# Mutating a nanobody against FlgN

Our target is the flagellar protein FlgN from Gemmatimonadetes: MNIQIPVSAGELIDRITILRLKQARIRDRGKLANVTSELERLDEICERTIGPLEEAPLRVTARLRELEAVNRGIWDVEDKLRALERARDFGTRFIEAARQVYRLNDERHRLKRALSEDYGSAMLEEKSHASADTELDPA

Our starting nanobody, numbered sequentially along the chain: QVQLVESGGALVQPGGSLRLSCAASGFTVSDYAMRWYRQAPGKEREWVAGMYGSRGSTSYEDSVKGRFTISRDDARNTVYLQMNSLKPEDTAVYYCNVRIGEEYWGQGTQVTVSS

This is the structural model for those sequences.
Amino acid sequence: MNIQIPVSAGELIDRITILRLKQARIRDRGKLANVTSELERLDEICERTIGPLEEAPLRVTARLRELEAVNRGIWDVEDKLRALERARDFGTRFIEAARQVYRLNDERHRLKRALSEDYGSAMLEEKSHASADTELDPA
Amino acid sequence: QVQLVESGGALVQPGGSLRLSCAASGFTVSDYAMRWYRQAPGKEREWVAGMYGSRGSTSYEDSVKGRFTISRDDARNTVYLQMNSLKPEDTAVYYCNVRIGEEYWGQGTQVTVSS
């Protein structure tokens, strides 16, 4: 079942950057196929609503590049947290990594807001799958 | 006290290289997003490159990608911008930036690319 919800341009772009990151890093063939299919759908929606991201004004493309790097950073710190959790290492390194997640998420939210403002804060219609991409950060 | 001090700006010929440094104090550079900006005469300050997270995820503005490299030396608490294949349009004052509640900026270092 596909559920349609309004999302900002920043939310749409953030989801695309996360799917691009997943596509680059996931090795499971079934999960990769699902990620690829959703990315193609969101790319089509993006192009019809706000245009190709690679042709956007320099301010927008700079923010896109920053958001991509922030999301890569979050992924890497969360991997570090999982490794520390498996090792039961809850000391200074765990605390520092947890603080990094908060700081990077603050940057992510700032960039999402700035991107939405670049496109006039318009809410965009988007289809959501209840099962496929539940790992997308709602914050 | 949060401080950022840029250095390494110079006059260079087109095609040349420079390495800028941003010495940080009052915080640990690996704990925060570190950014380079630049401001050309008569233009607004623009983002150039960023380094994010403890593993140092990097990103670049499209016009500098492949020519500029942001890096970090945690032991010296210093961020670098290696600039290669410099062009006249890279002429600007370069600033280091961090946000720790508020944004902090260095004084800037002048890079001039001219024949």

Every structure and binding outcome here comes from prediction rather than experiment.

## Mutant 1

We begin with Tyr32 to Asp in CDR1 and Thr58 to Lys in CDR2, a pair predicted to weaken binding. In the baseline, Tyr32 lies against target Arg103 and hydrogen-bonds to it, while Thr58's backbone bonds to target Arg72. The mutant cannot be placed reliably, so either mutation could be responsible.

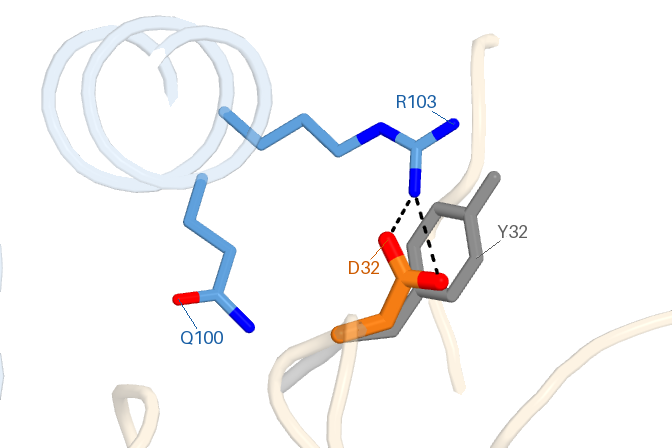
Tyr32 to Asp near target Gln100 and Arg103, with the old side chain gray, the new one orange and target residues blue. Here and below, any dashes link polar atoms that lie close in one sampled model; some don't hold up in repeat predictions, and the text doesn't count them.

## Mutant 2

Tyr32 to Phe, with Ser59 to Pro in CDR2, is also predicted to weaken binding. Phenylalanine keeps the ring but lacks the hydroxyl. Ser59 touches target Arg65 and hydrogen-bonds to its backbone, which proline cannot do. With the pose uncertain, both remain suspects.

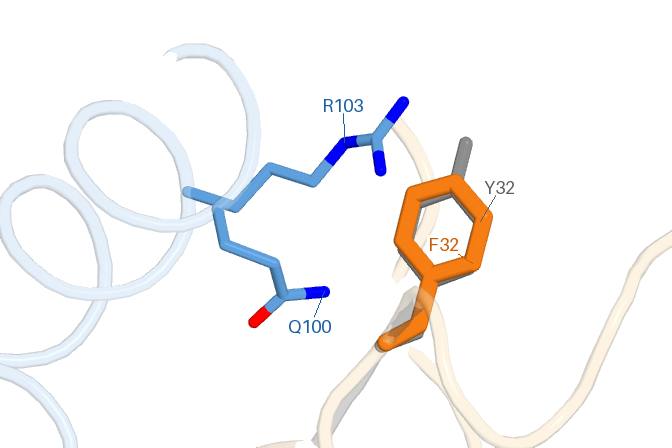
Tyr32 to Phe, overlaid on the baseline pose near target Gln100 and Arg103.

## Mutant 3

With Tyr32 to Lys and Ser59 to Thr, predicted binding again weakens. No dependable pose emerges. Lysine would bring positive charge to target Arg103, and threonine's extra methyl might crowd target Arg65.

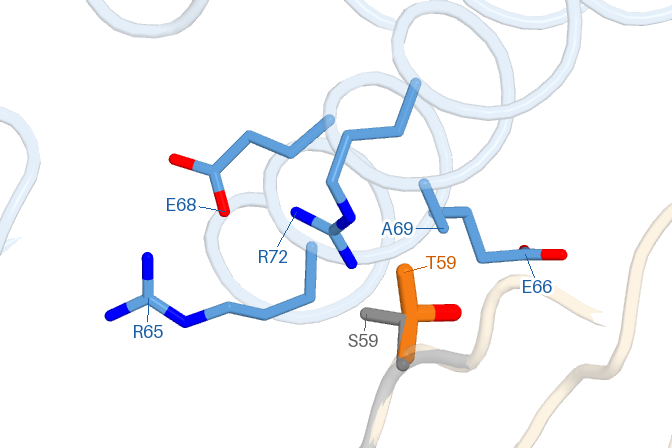
Ser59 to Thr, overlaid on the baseline pose near target Arg65 and Ala69.

## Mutant 4

Next come Gly53 to Ser and Ser59 to Asn, both in CDR2, and they are predicted to weaken binding. Gly53 only grazes target Gln100 and Leu104. Both replacements add bulk, so space may be short, though we have no trustworthy pose to check.

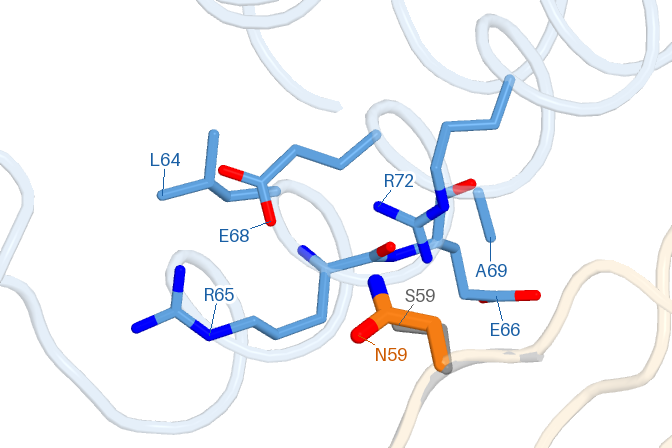
Ser59 to Asn, overlaid on the baseline pose near target Arg65 and Ala69.

## Mutant 5

Ala33 to Asn in CDR1 and Arg99 to Asn in CDR3 give weaker predicted binding. Ala33 rests on target Glu107. Binder Arg99 forms a salt bridge with that glutamate, but also sits against the positive target Arg110. The new pose is unresolved; crowding at 33 is one possibility.

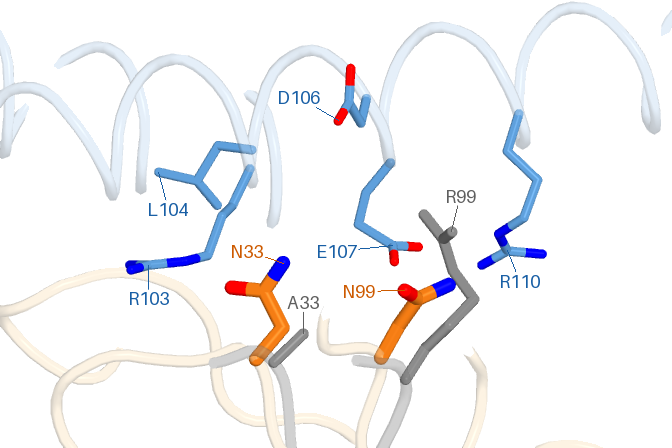
Arg99 to Asn and Ala33 to Asn near target Glu107 and Arg110.

## Mutant 6

Ser30 to Tyr and Asp31 to Gln, both in CDR1, are predicted to strengthen binding. Position 30 keeps its backbone hydrogen bond to target Gln100. Position 31 loses its own bond to Gln100, but now reaches target Arg103 through its side chain as well as its backbone. Framework Glu61 also meets target Leu58. We cannot divide the credit, and both mutations enter the baseline.

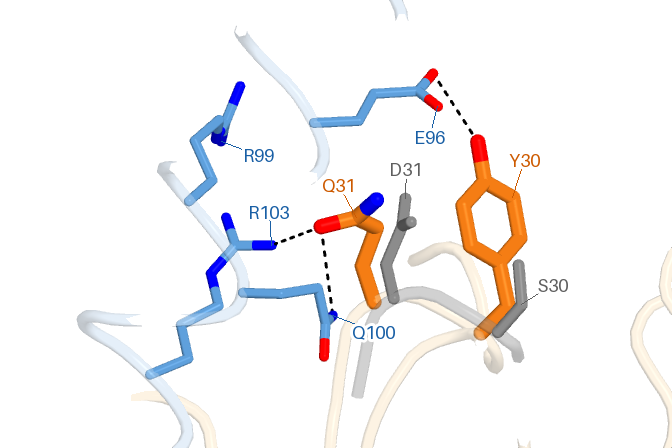
Asp31 to Gln and Ser30 to Tyr near target Glu96, Gln100 and Arg103.

## Mutant 7

Tyr52 to Glu, alone in CDR2, is predicted to weaken binding sharply. The tyrosine covers target Glu66, Ala69 and Val70 and hydrogen-bonds to Glu66. The mutant finds no convincing pose, plausibly because it removes that cover and sets one acid beside another.

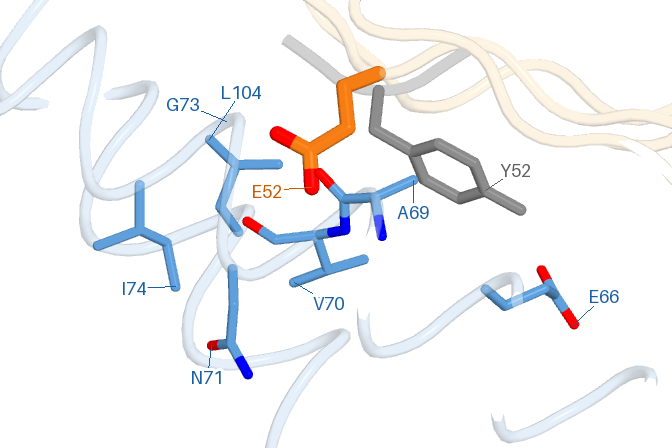
Tyr52 to Glu, overlaid on the baseline pose near target Glu66, Ala69 and Val70.

## Mutant 8

For Ser57 to Arg with Ser59 to Gly, both in CDR2, the prediction is much weaker binding. These serines hydrogen-bond to the target's backbone, at Ala69 and Arg65 respectively. Both hydroxyls disappear, and the docking becomes uncertain.

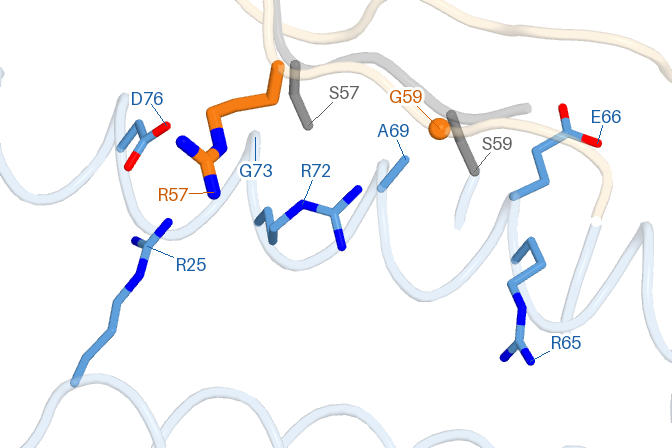
Ser57 to Arg and Ser59 to Gly near target Arg65, Ala69 and Arg72.

## Mutant 9

Now take Ser57 to Arg by itself: it too is predicted to weaken binding greatly. So it does not need the glycine to do harm. The pose is again unreliable, but a long, positive side chain probably fits poorly where serine tucks against target Ala69, near target Arg72.

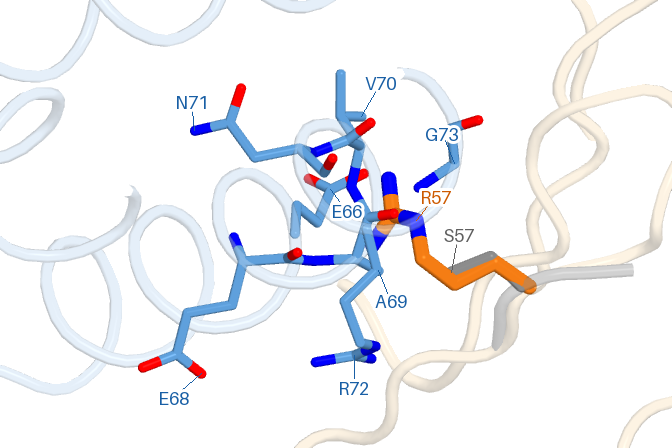
Ser57 to Arg, overlaid on the baseline pose near target Ala69, Arg72 and Gly73.

## Mutant 10

Arg99 to Tyr in CDR3 is predicted to strengthen binding substantially. In this baseline, binder Arg99 no longer bridges to target Glu107, yet still presses against target Arg110. Tyrosine keeps that contact without the like charge, which may explain the gain, even though binder Gln31 loses its backbone bond to target Arg103. We carry Tyr99 forward.

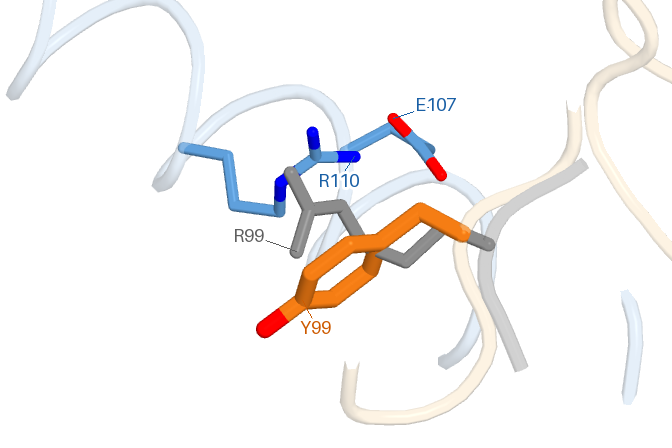
Arg99 to Tyr beside target Glu107 and Arg110.

## Mutant 11

Combining Tyr32 to Phe with Ala33 to Tyr brings a steep drop in predicted binding. Position 32 loses its hydroxyl beside target Arg103, and a large ring replaces the methyl against target Glu107. Crowding seems plausible, but the mutations are not separated and the pose is unsettled.

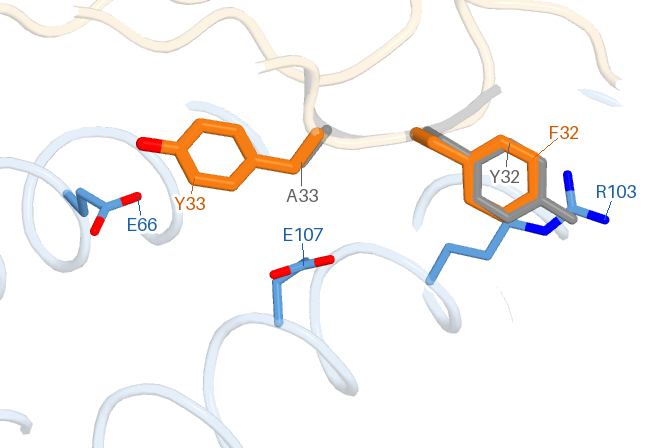
Ala33 to Tyr and Tyr32 to Phe, overlaid on the baseline pose near target Glu66, Arg103 and Glu107.

## Mutant 12

Ser57 to Gly leaves predicted binding about the same. The bond to target Ala69 goes, and glycine only brushes the surface. Meanwhile, binder Ser54 gains a hydrogen bond to target Asp76, and binder Gly56 a backbone bond to target Arg72, perhaps compensating. Smallness seems to matter more here than the hydroxyl. The baseline keeps serine.

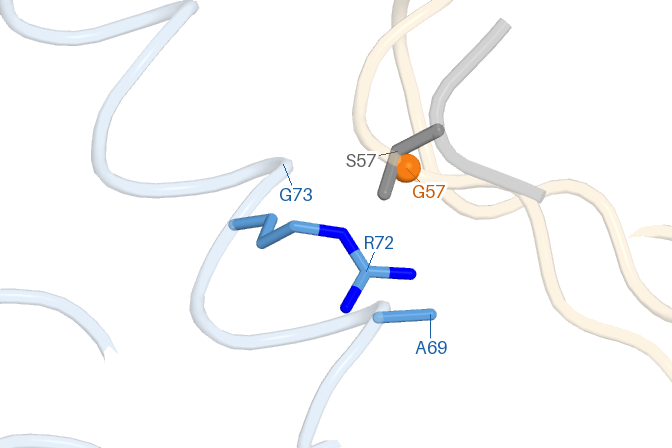
Ser57 to Gly near target Ala69, Arg72 and Gly73.

## Mutant 13

Tyr30 to Leu with Tyr52 to Arg is predicted to weaken binding severely. We remove the ring resting on target Glu96 and the ring covering target Glu66, Ala69 and Val70, and no clear pose remains. Arginine could in principle pair with Glu66, so this hints that position 52 needs its ring, although leucine may share the blame.

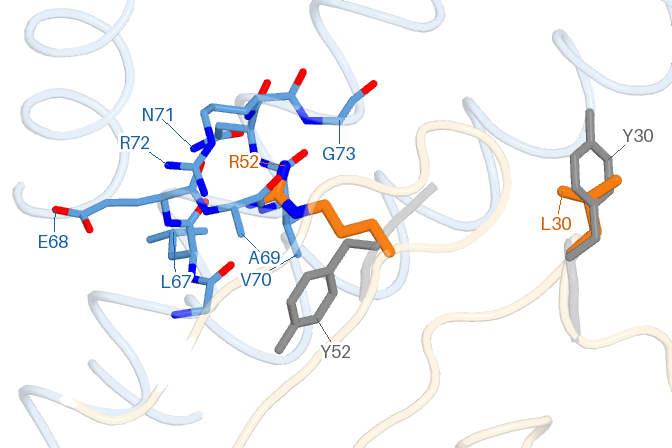
Tyr52 to Arg and Tyr30 to Leu, overlaid on the baseline pose, with target Glu66, Ala69 and Val70.

## Mutant 14

With Arg55 to Trp and Gly56 to Ser in CDR2, binding is predicted to strengthen. Neither old residue holds a steady contact in this baseline. Tryptophan now nestles among target Val77, Lys80, Ala97 and Gln100, where its broad ring can cover nonpolar atoms. Ser56 makes no lasting contact, so tryptophan is the likelier contributor, though it is not tested alone. Both join the baseline.

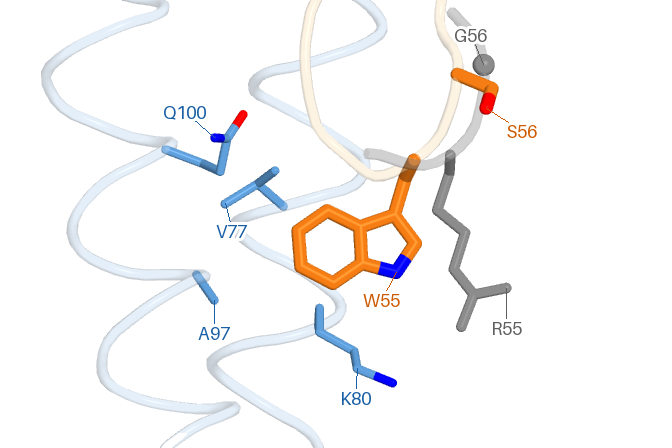
Arg55 to Trp and Gly56 to Ser near target Val77, Lys80, Ala97 and Gln100.

## Mutant 15

What about reverting Tyr30 to Ser and Tyr99 to Arg? Predicted binding is essentially unchanged. Position 30 loses its hold on target Glu96 and Gln100, and like charge returns beside target Arg110. Binder Glu103 loses its salt bridge to Arg110, and binder Ser54 its backbone bond to Gln100, while binder Gln31 regains its backbone bond to target Arg103.

These contacts do not explain the tie, and Tyr99's earlier advantage may depend on context. We keep the baseline.

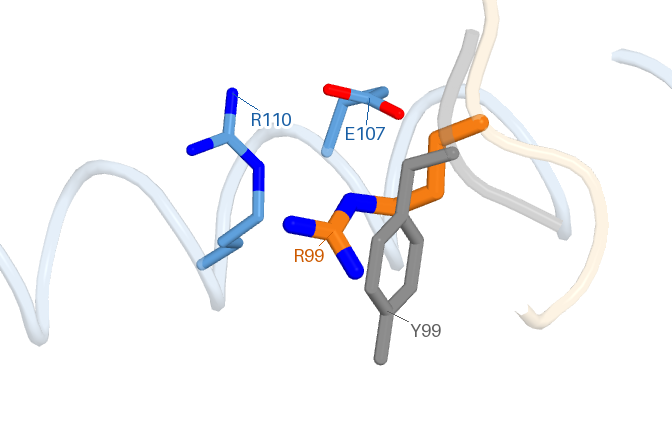
Tyr99 to Arg beside target Glu107 and Arg110.

## Mutant 16

Tyr99 to Ser and Glu103 to Leu, both in CDR3, are predicted to weaken binding. Serine scarcely reaches target Arg110, and leucine gives up the salt bridge to it. Framework Trp47 also loses its hydrogen bond to target Glu66. Leaving Arg110 largely unattended is the likely cost.

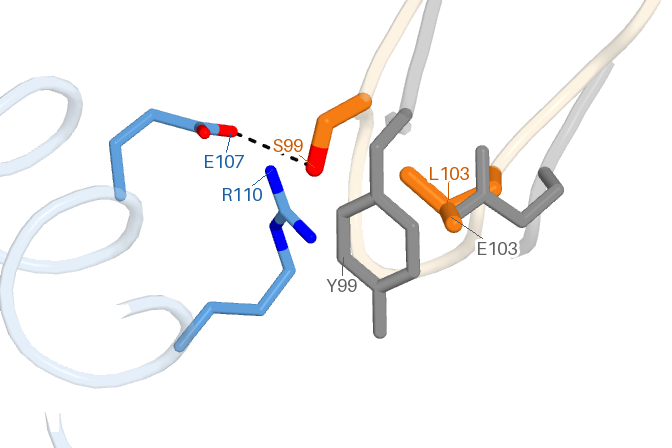
Tyr99 to Ser and Glu103 to Leu near target Glu107 and Arg110.

## Mutant 17

Tyr30 to Ser with Trp55 to Asp makes little difference to predicted binding. Ser30 only skims target Gln100. Aspartate trades tryptophan's broad contact for a salt bridge to target Lys80, while lying against the like-charged target Asp76. The bridge may offset the losses, and the baseline stands.

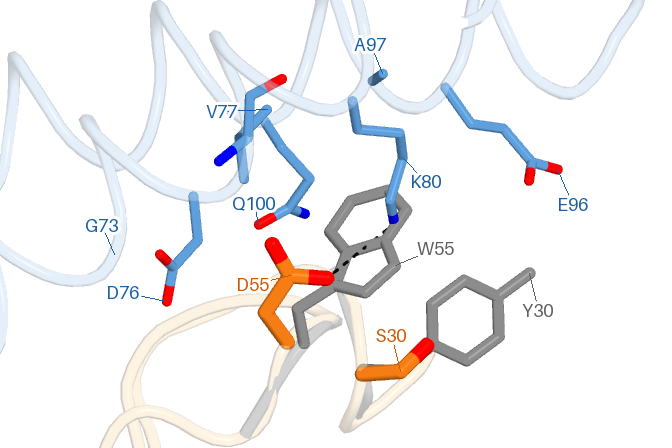
Trp55 to Asp and Tyr30 to Ser near target Asp76, Lys80, Glu96 and Gln100.

## What the predictions favor

The best design overall is mutant 14, carrying Tyr30, Gln31, Trp55, Ser56 and Tyr99. Its modelled interface is confident, and it is predicted to bind much more strongly than the start.

Its sequence is: QVQLVESGGALVQPGGSLRLSCAASGFTVYQYAMRWYRQAPGKEREWVAGMYGSWSSTSYEDSVKGRFTISRDDARNTVYLQMNSLKPEDTAVYYCNVYIGEEYWGQGTQVTVSS

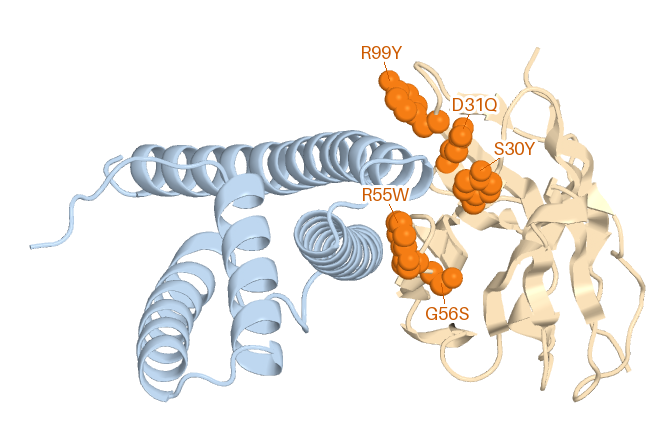
The final complex, with the target pale blue, the binder pale orange and side chains that differ from the start as orange spheres.

On this helical, heavily charged surface, the predictions favor aromatic rings with well-placed polar partners. The clearest case is binder Tyr52 over target Glu66, Ala69 and Val70. Binder Tyr32 suits target Arg103, although it is only ever changed in pairs. Target Arg110 is well served by a ring at binder 99 and an acid at binder 103.

Binder position 55 can offer tryptophan to the patch around target Val77 and Ala97, or aspartate to target Lys80. Binder Tyr30 appears dispensable. Binder Arg35, Trp47 and Asp62, never mutated, support the modelled interface, with Arg35 bridging target Glu66 and Glu107, and the other two meeting target Arg65.

The predictions argue against charge in place of the ring at binder 52, arginine at 57, and stripping both contacts from target Arg110. They favor a small residue at binder 57 and, on the weaker evidence of paired mutations, keeping Ala33 and Ser59.